The target was an Activator of Hsp90 ATPase homologue 1/2-like C-terminal domain-containing protein from Ruaniaceae. Its site combined aromatic residues on strands, a neighbouring helical face, and loops carrying acidic side chains.

Target sequence: MSIDHAVADLDAGTITRTIRIEAPIRTVWTALTSAEHIATWWGHPSEFPDGWRAGSLGHFVWEDHTFPVRIDELEPQSAFALTWGDLDTTALEQSAAATQVRFTLAADGDTTTVTVLETGFDRLDAAARRAAMDENTGGWNTVLDALRDYTAGRATPADLQAVR

Starting minibinder, 87 residues: MRRRRFSRRDVLRELRRVAKARGRKMLFILLYAAIEEFFKRAGGLVSAAELARFLRRAKRRNNFPGIPLVFNLNGVEIRVPGRRRRR

Co-folded model of the target and the binder:
Amino acid sequence: MSIDHAVADLDAGTITRTIRIEAPIRTVWTALTSAEHIATWWGHPSEFPDGWRAGSLGHFVWEDHTFPVRIDELEPQSAFALTWGDLDTTALEQSAAATQVRFTLAADGDTTTVTVLETGFDRLDAAARRAAMDENTGGWNTVLDALRDYTAGRATPADLQAVR
Amino acid sequence: MRRRRFSRRDVLRELRRVAKARGRKMLFILLYAAIEEFFKRAGGLVSAAELARFLRRAKRRNNFPGIPLVFNLNGVEIRVPGRRRRR
């Protein structure tokens, strides 16, 4: 696949993007699965009181605003998935617009291919679906470019530098 | 009321309203940080014109295509147009 931009399928309610990062899989994995690194490159602090593992419930946090989050999958250097819900909604199951985000990683020598898949937009009515998907499609172009910028050329996780 | 200036809190409250009402989660995340930085540089209240210019730039930087962004701040509408339609 030669496309490096996010692609939306409005009928299926899915967004996908695949990028290539000039960094080994261990570095990219650490950037994707560390709350401190995510807060730096993706821009959202997070809190998971029961720890960072599959099944854990937590929140993305901005002062007194939160999104409820569940970690769905955490397979080292392979797949990381989470479900995130509606802004300022206490429980994930109370969210009307929850979607799942799944990152998959594949090593190719000293480089890493990262694919993001966001699903679940088909639960929204047509107008809300189009608006959310248009924005999240653009958002994944921004977010994965930021991941690539944060990780490229970093041979080990120790070379990553979180900004405070 | 017609020539109002707006605080960080005013603008973030409206961001929340717009983002929550339509499930625009990525909009909230990306613009929240940009708005925080904007107000740090402004050092106080901002005019509607200043805010409109900032929002247009921030929307463009974050690749939000298609859909216009409409903030209503105490009766003052600030509209950032969507990506221009293909002709």

At the start, binder helix 2 lay against target W62, F67, W84 and W140, while binder helix 1 reached target L87 and D88. All structures and outcomes here were computed, and none was confirmed by experiment. Each mutant was made from, and compared with, the best design so far, called the incumbent.

## Mutant 1

M26I and Y32W in helix 2, with N62Q in helix 3, weakened predicted binding. Methionine had reached target G139, W140 and V143; isoleucine gave these up for W84 and E135, perhaps because it is shorter and branched. Binder W32 lost the tyrosine's hydrogen bond to target E63, and binder Q62 lost the backbone hydrogen bond to target T142. Any of these losses could have mattered.

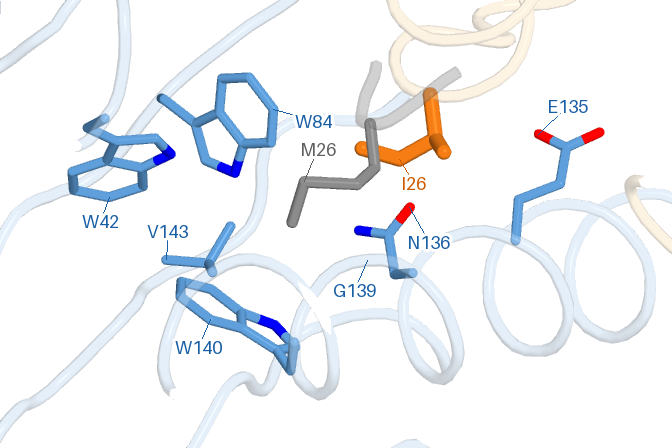
M26I is shown with the old side chain gray, the new one orange, and target residues, including W84, W140 and V143, blue. These views use one predicted model apiece and draw its polar contacts as dashes; the discussion ignores those that don't recur across predictions.

## Mutant 2

With R16W and K20E in helix 1 and R24E in the following loop, computed binding fell sharply. Binder R16 and R24 had formed salt bridges with target D88 and E135, and binder K20 had hydrogen-bonded to the backbone of target L87. The mutant could not be placed reliably. Removing positive charges and adding negative ones probably suited this acidic surface poorly.

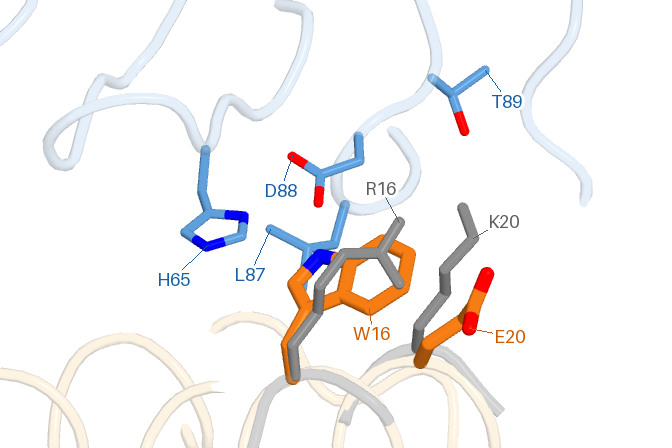
R16W and K20E are laid onto the earlier design's pose, beside target H65, L87 and D88.

## Mutant 3

E37N, alone in helix 2, strengthened predicted binding and was carried forward. The glutamate had made no lasting contact, whereas asparagine hydrogen-bonded to the backbone of target Q161 and R164 and rested against R164. A neutral amide can both donate and accept hydrogen bonds, which likely suited that stretch of backbone. Binder R61 also gained a bond to the backbone of target V163, and binder E36 no longer sat near the like-charged target E63.

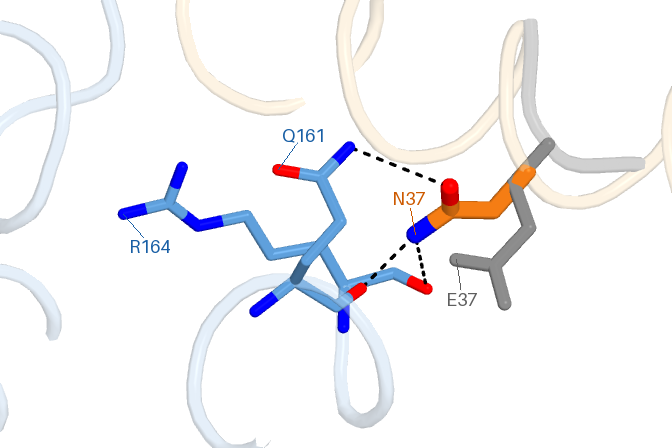
E37N appears with target Q161 and R164.

## Mutant 4

Computed binding went down with N37R, N62L and V80L. Arginine kept none of the asparagine's contacts, and the accompanying improvements at binder R61 and E36 were reversed. Binder L62 made a backbone hydrogen bond to target T142, which asparagine had only grazed, but binder N63 lost its own bond there. Position 80, on a binder strand, had no stable contact before or after.

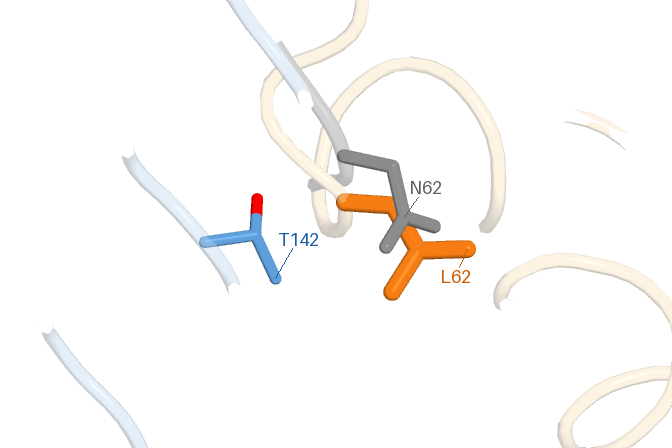
N62L is drawn beside target T142.

## Mutant 5

Combining R24S, M26F and G66H raised computed binding, and all three entered the incumbent. Phenylalanine kept methionine's contacts with target N136, G139 and W140 and extended to W42, W84 and V143, suggesting that its ring filled an aromatic pocket more completely.

Binder S24 replaced the arginine's salt bridge to target E135 with a hydrogen bond. That glutamate now paired with binder R22 and bonded to the backbone of binder K25, F26 and L27, a natural arrangement at the start of a helix, where amide groups lack partners. Binder H66, in a loop, only brushed target D134. No single mutation could be credited.

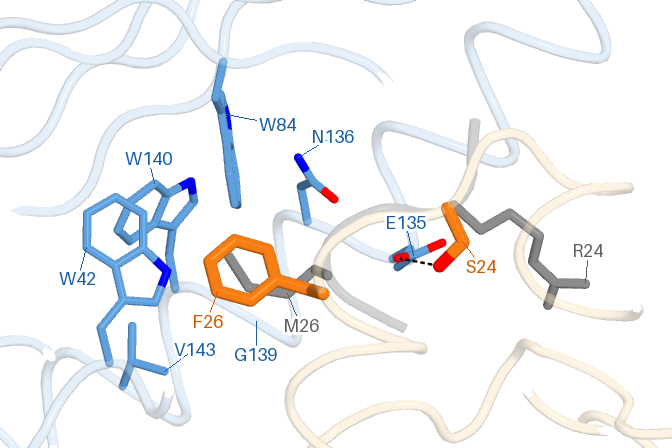
M26F and R24S are shown among target W42, W84, E135 and W140.

## Mutant 6

S24G, K25A and L27R, around the start of helix 2, left predicted binding much weaker. No dependable pose emerged. In the incumbent, binder K25 had lain against target F67 and W84 and hydrogen-bonded to T99 and the backbone of W84 and A97, all beyond an alanine's reach. Binder S24 and L27 had both held target E135. The mutations plausibly disrupted this whole network.

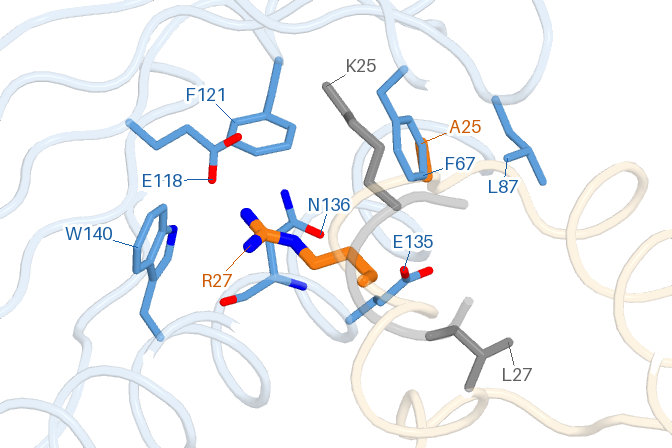
K25A and L27R are overlaid on the earlier design's pose, with target F67, L87, E135 and W140.

## Mutant 7

The single mutation I29Y lowered computed binding. This helix 2 isoleucine had nestled against target G43, W62, F67 and W84. Tyrosine added hydrogen bonds to target W42 but lost F67, and binder F26 lost its contact with target W42. The larger ring may have disturbed the neighbouring packing by more than its hydrogen bonds repaid.

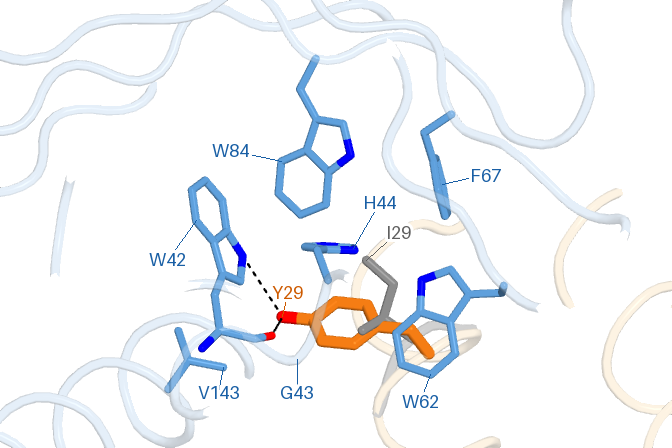
I29Y is pictured with target W42, W62, F67 and W84.

## Mutant 8

Predicted binding was far weaker after A19Y, L30P and R61H. Binder L30 had leaned on target T142 and R164, binder R61 had bonded to the backbone of target V163 and R164, and binder A19 had scarcely met target L87. The mutant's placement was uncertain. Proline, which lacks the amide hydrogen a helix needs, may have distorted helix 2, though its effect was not isolated.

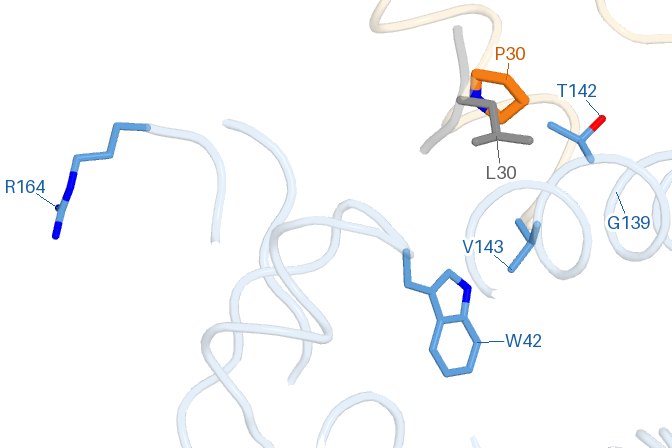
L30P appears with target T142, V143 and R164.

## Mutant 9

L27A, F28R and R85M sent computed binding steeply down. With no trustworthy pose, only the old contacts offered clues. Binder F28 had sat against target H65, F67 and L87, a largely nonpolar patch where arginine's charge would probably be costly to bury. The other mutations shortened a side chain that had touched target E135 and removed the binder tail's salt bridge to target D134, along with its like-charge approach to R130.

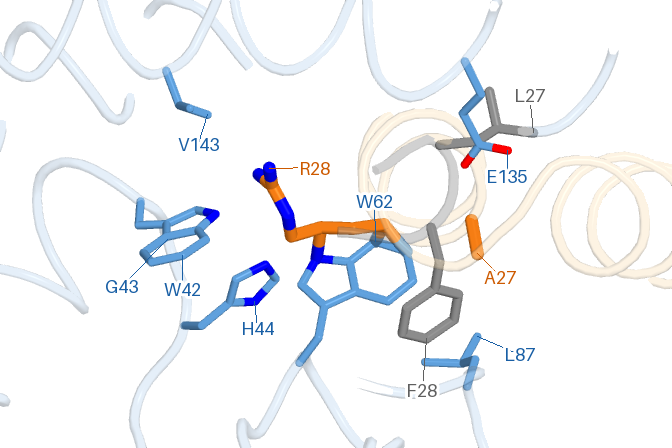
F28R and L27A are drawn with target W62, L87 and E135.

## Mutant 10

F26D by itself made predicted binding much weaker. Aspartate still touched target N136 and G139 but abandoned W42, W84, W140 and V143. The backbone bonds from binder positions 25 to 27 to target E135 also disappeared. A small charged group likely left the hydrophobic pocket unfilled, and may also have repelled that glutamate.

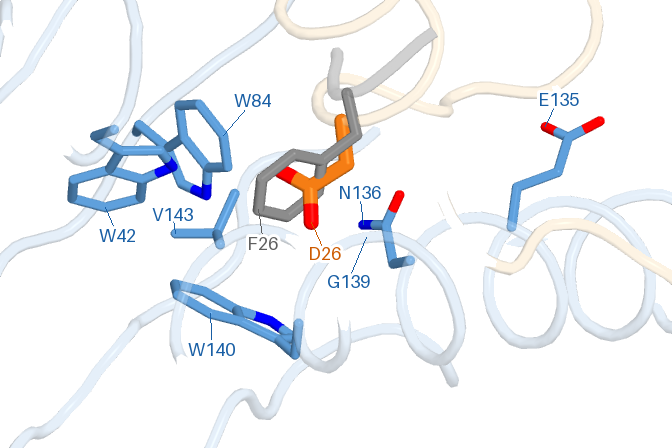
F26D is shown amid target W42, W84, E135 and W140.

## Mutant 11

A large drop in computed binding followed F26I, F28A and R85V. The mutant had no well-defined position on the target. It lacked both the ring that had filled the tryptophan-lined pocket and the ring that had covered target F67 and L87, as well as the charge that had paired with target D134. Lost hydrophobic bulk was a plausible cause, but the contributions could not be separated.

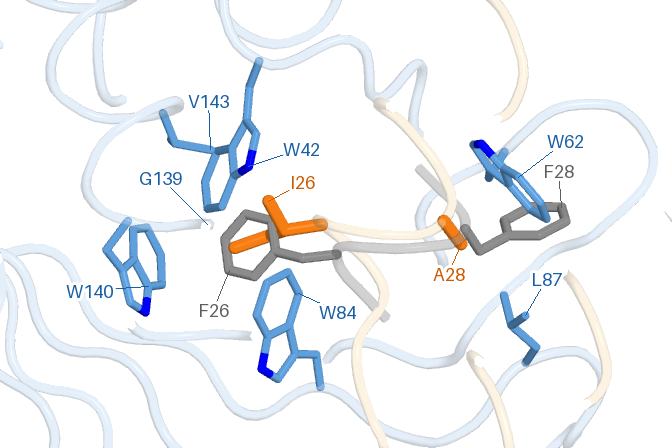
F26I and F28A appear with target W62, W84, L87 and W140.

## Mutant 12

With L30Y alone, computed binding went down a long way. In helix 2, tyrosine kept leucine's contact with target R164, exchanged T142 for V143, and hydrogen-bonded to the backbone of target W42. These contacts did not explain so large a loss, although the space may have been too tight for a rigid, polar-tipped ring.

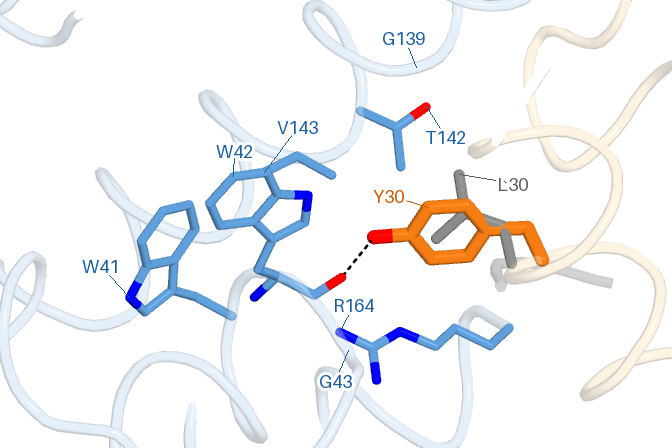
L30Y is pictured beside target W42, T142, V143 and R164.

## Mutant 13

F26L, N37K and R87Y gave weaker predicted binding. Leucine retained much of the pocket but missed target W42, and the start of binder helix 2 lost its backbone bonds to target E135. Binder K37 dropped the asparagine's bond to target Q161, as arginine had earlier, and binder K25 let go of target T99. The binder's terminal position 87 made no persistent contact in either form.

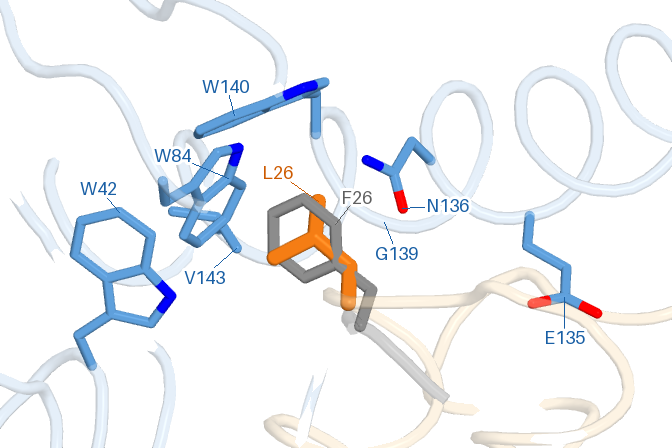
F26L is drawn among target W42, W84, W140 and V143.

## Mutant 14

Together, I29H, N37D and F64Y greatly weakened predicted binding. Like tyrosine before it, binder H29 bonded to the backbone of target W42 while giving up packing, here against target F67 and W84. Binder D37 lost target Q161, consistent with aspartate's inability to donate a side-chain hydrogen bond. Binder Y64, in a loop, added contacts with target G138 and G139, which apparently did not offset the losses.

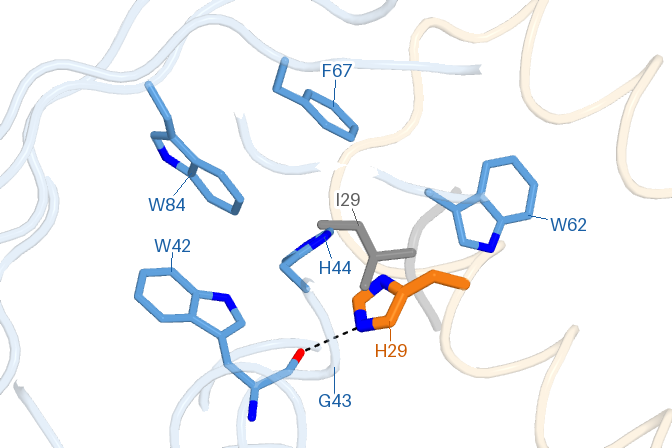
I29H is shown with target W42, W62, F67 and W84.

## Mutant 15

Computed binding went up with R16F, G23R and K40R, and all three were kept. Binder R23, at a previously unengaged loop position, formed a salt bridge with target D86 and lay against A96 and A97. Binder R40 in helix 2 newly reached target Q161. Binder F16 stayed on target H65 but surrendered the salt bridge to D88; binder K20 lost its hydrogen bond to target L87, and binder F28 left target H65. The new arginine contacts may have outweighed these losses, though no mutation was tested alone.

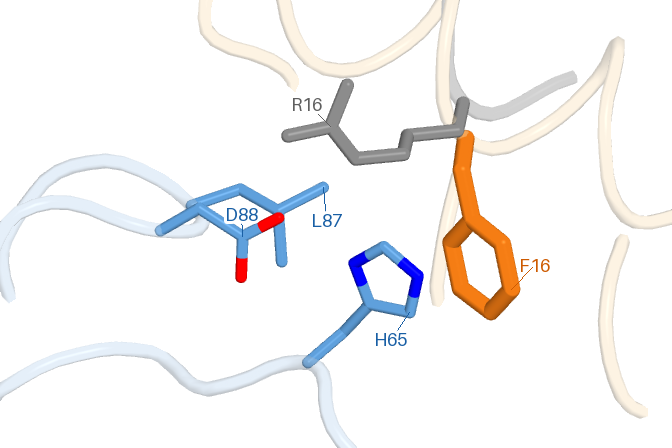
R16F appears beside target H65, L87 and D88.

## What the predictions favored

Mutant 15 was the best design, with far stronger predicted binding than the start. It carried R16F, G23R, R24S, M26F, E37N, K40R and G66H.

Final sequence: MRRRRFSRRDVLRELFRVAKARRSKFLFILLYAAIENFFRRAGGLVSAAELARFLRRAKRRNNFPHIPLVFNLNGVEIRVPGRRRRR

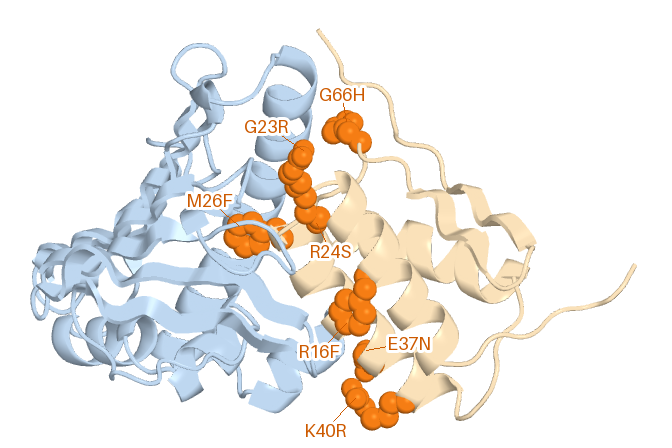
The final complex shows the target in pale blue, the binder in pale orange, and side chains that differ from the start as orange spheres.

The predictions favored a hydrophobic core on binder helix 2: phenylalanine at 26 among target W42, W84 and W140, phenylalanine at 28 over target F67 and L87, and aliphatic side chains at 29 and 30. Around it, they favored asparagine at binder position 37 against the target's C-terminal backbone, and a helix start that offered its backbone to target E135. Binder K25, and binder arginines facing target D86, D134 and E135, also belonged to the preferred interface, though none was tested singly.

The predictions disfavored aspartate at binder position 26 and tyrosine at 29 or 30, even when it added hydrogen bonds. Charged residues at 37 never held a contact. Combined mutations argued, less directly, against proline within helix 2, smaller residues at 26 and 28, arginine at 28, and acidic residues facing the target's acidic rim.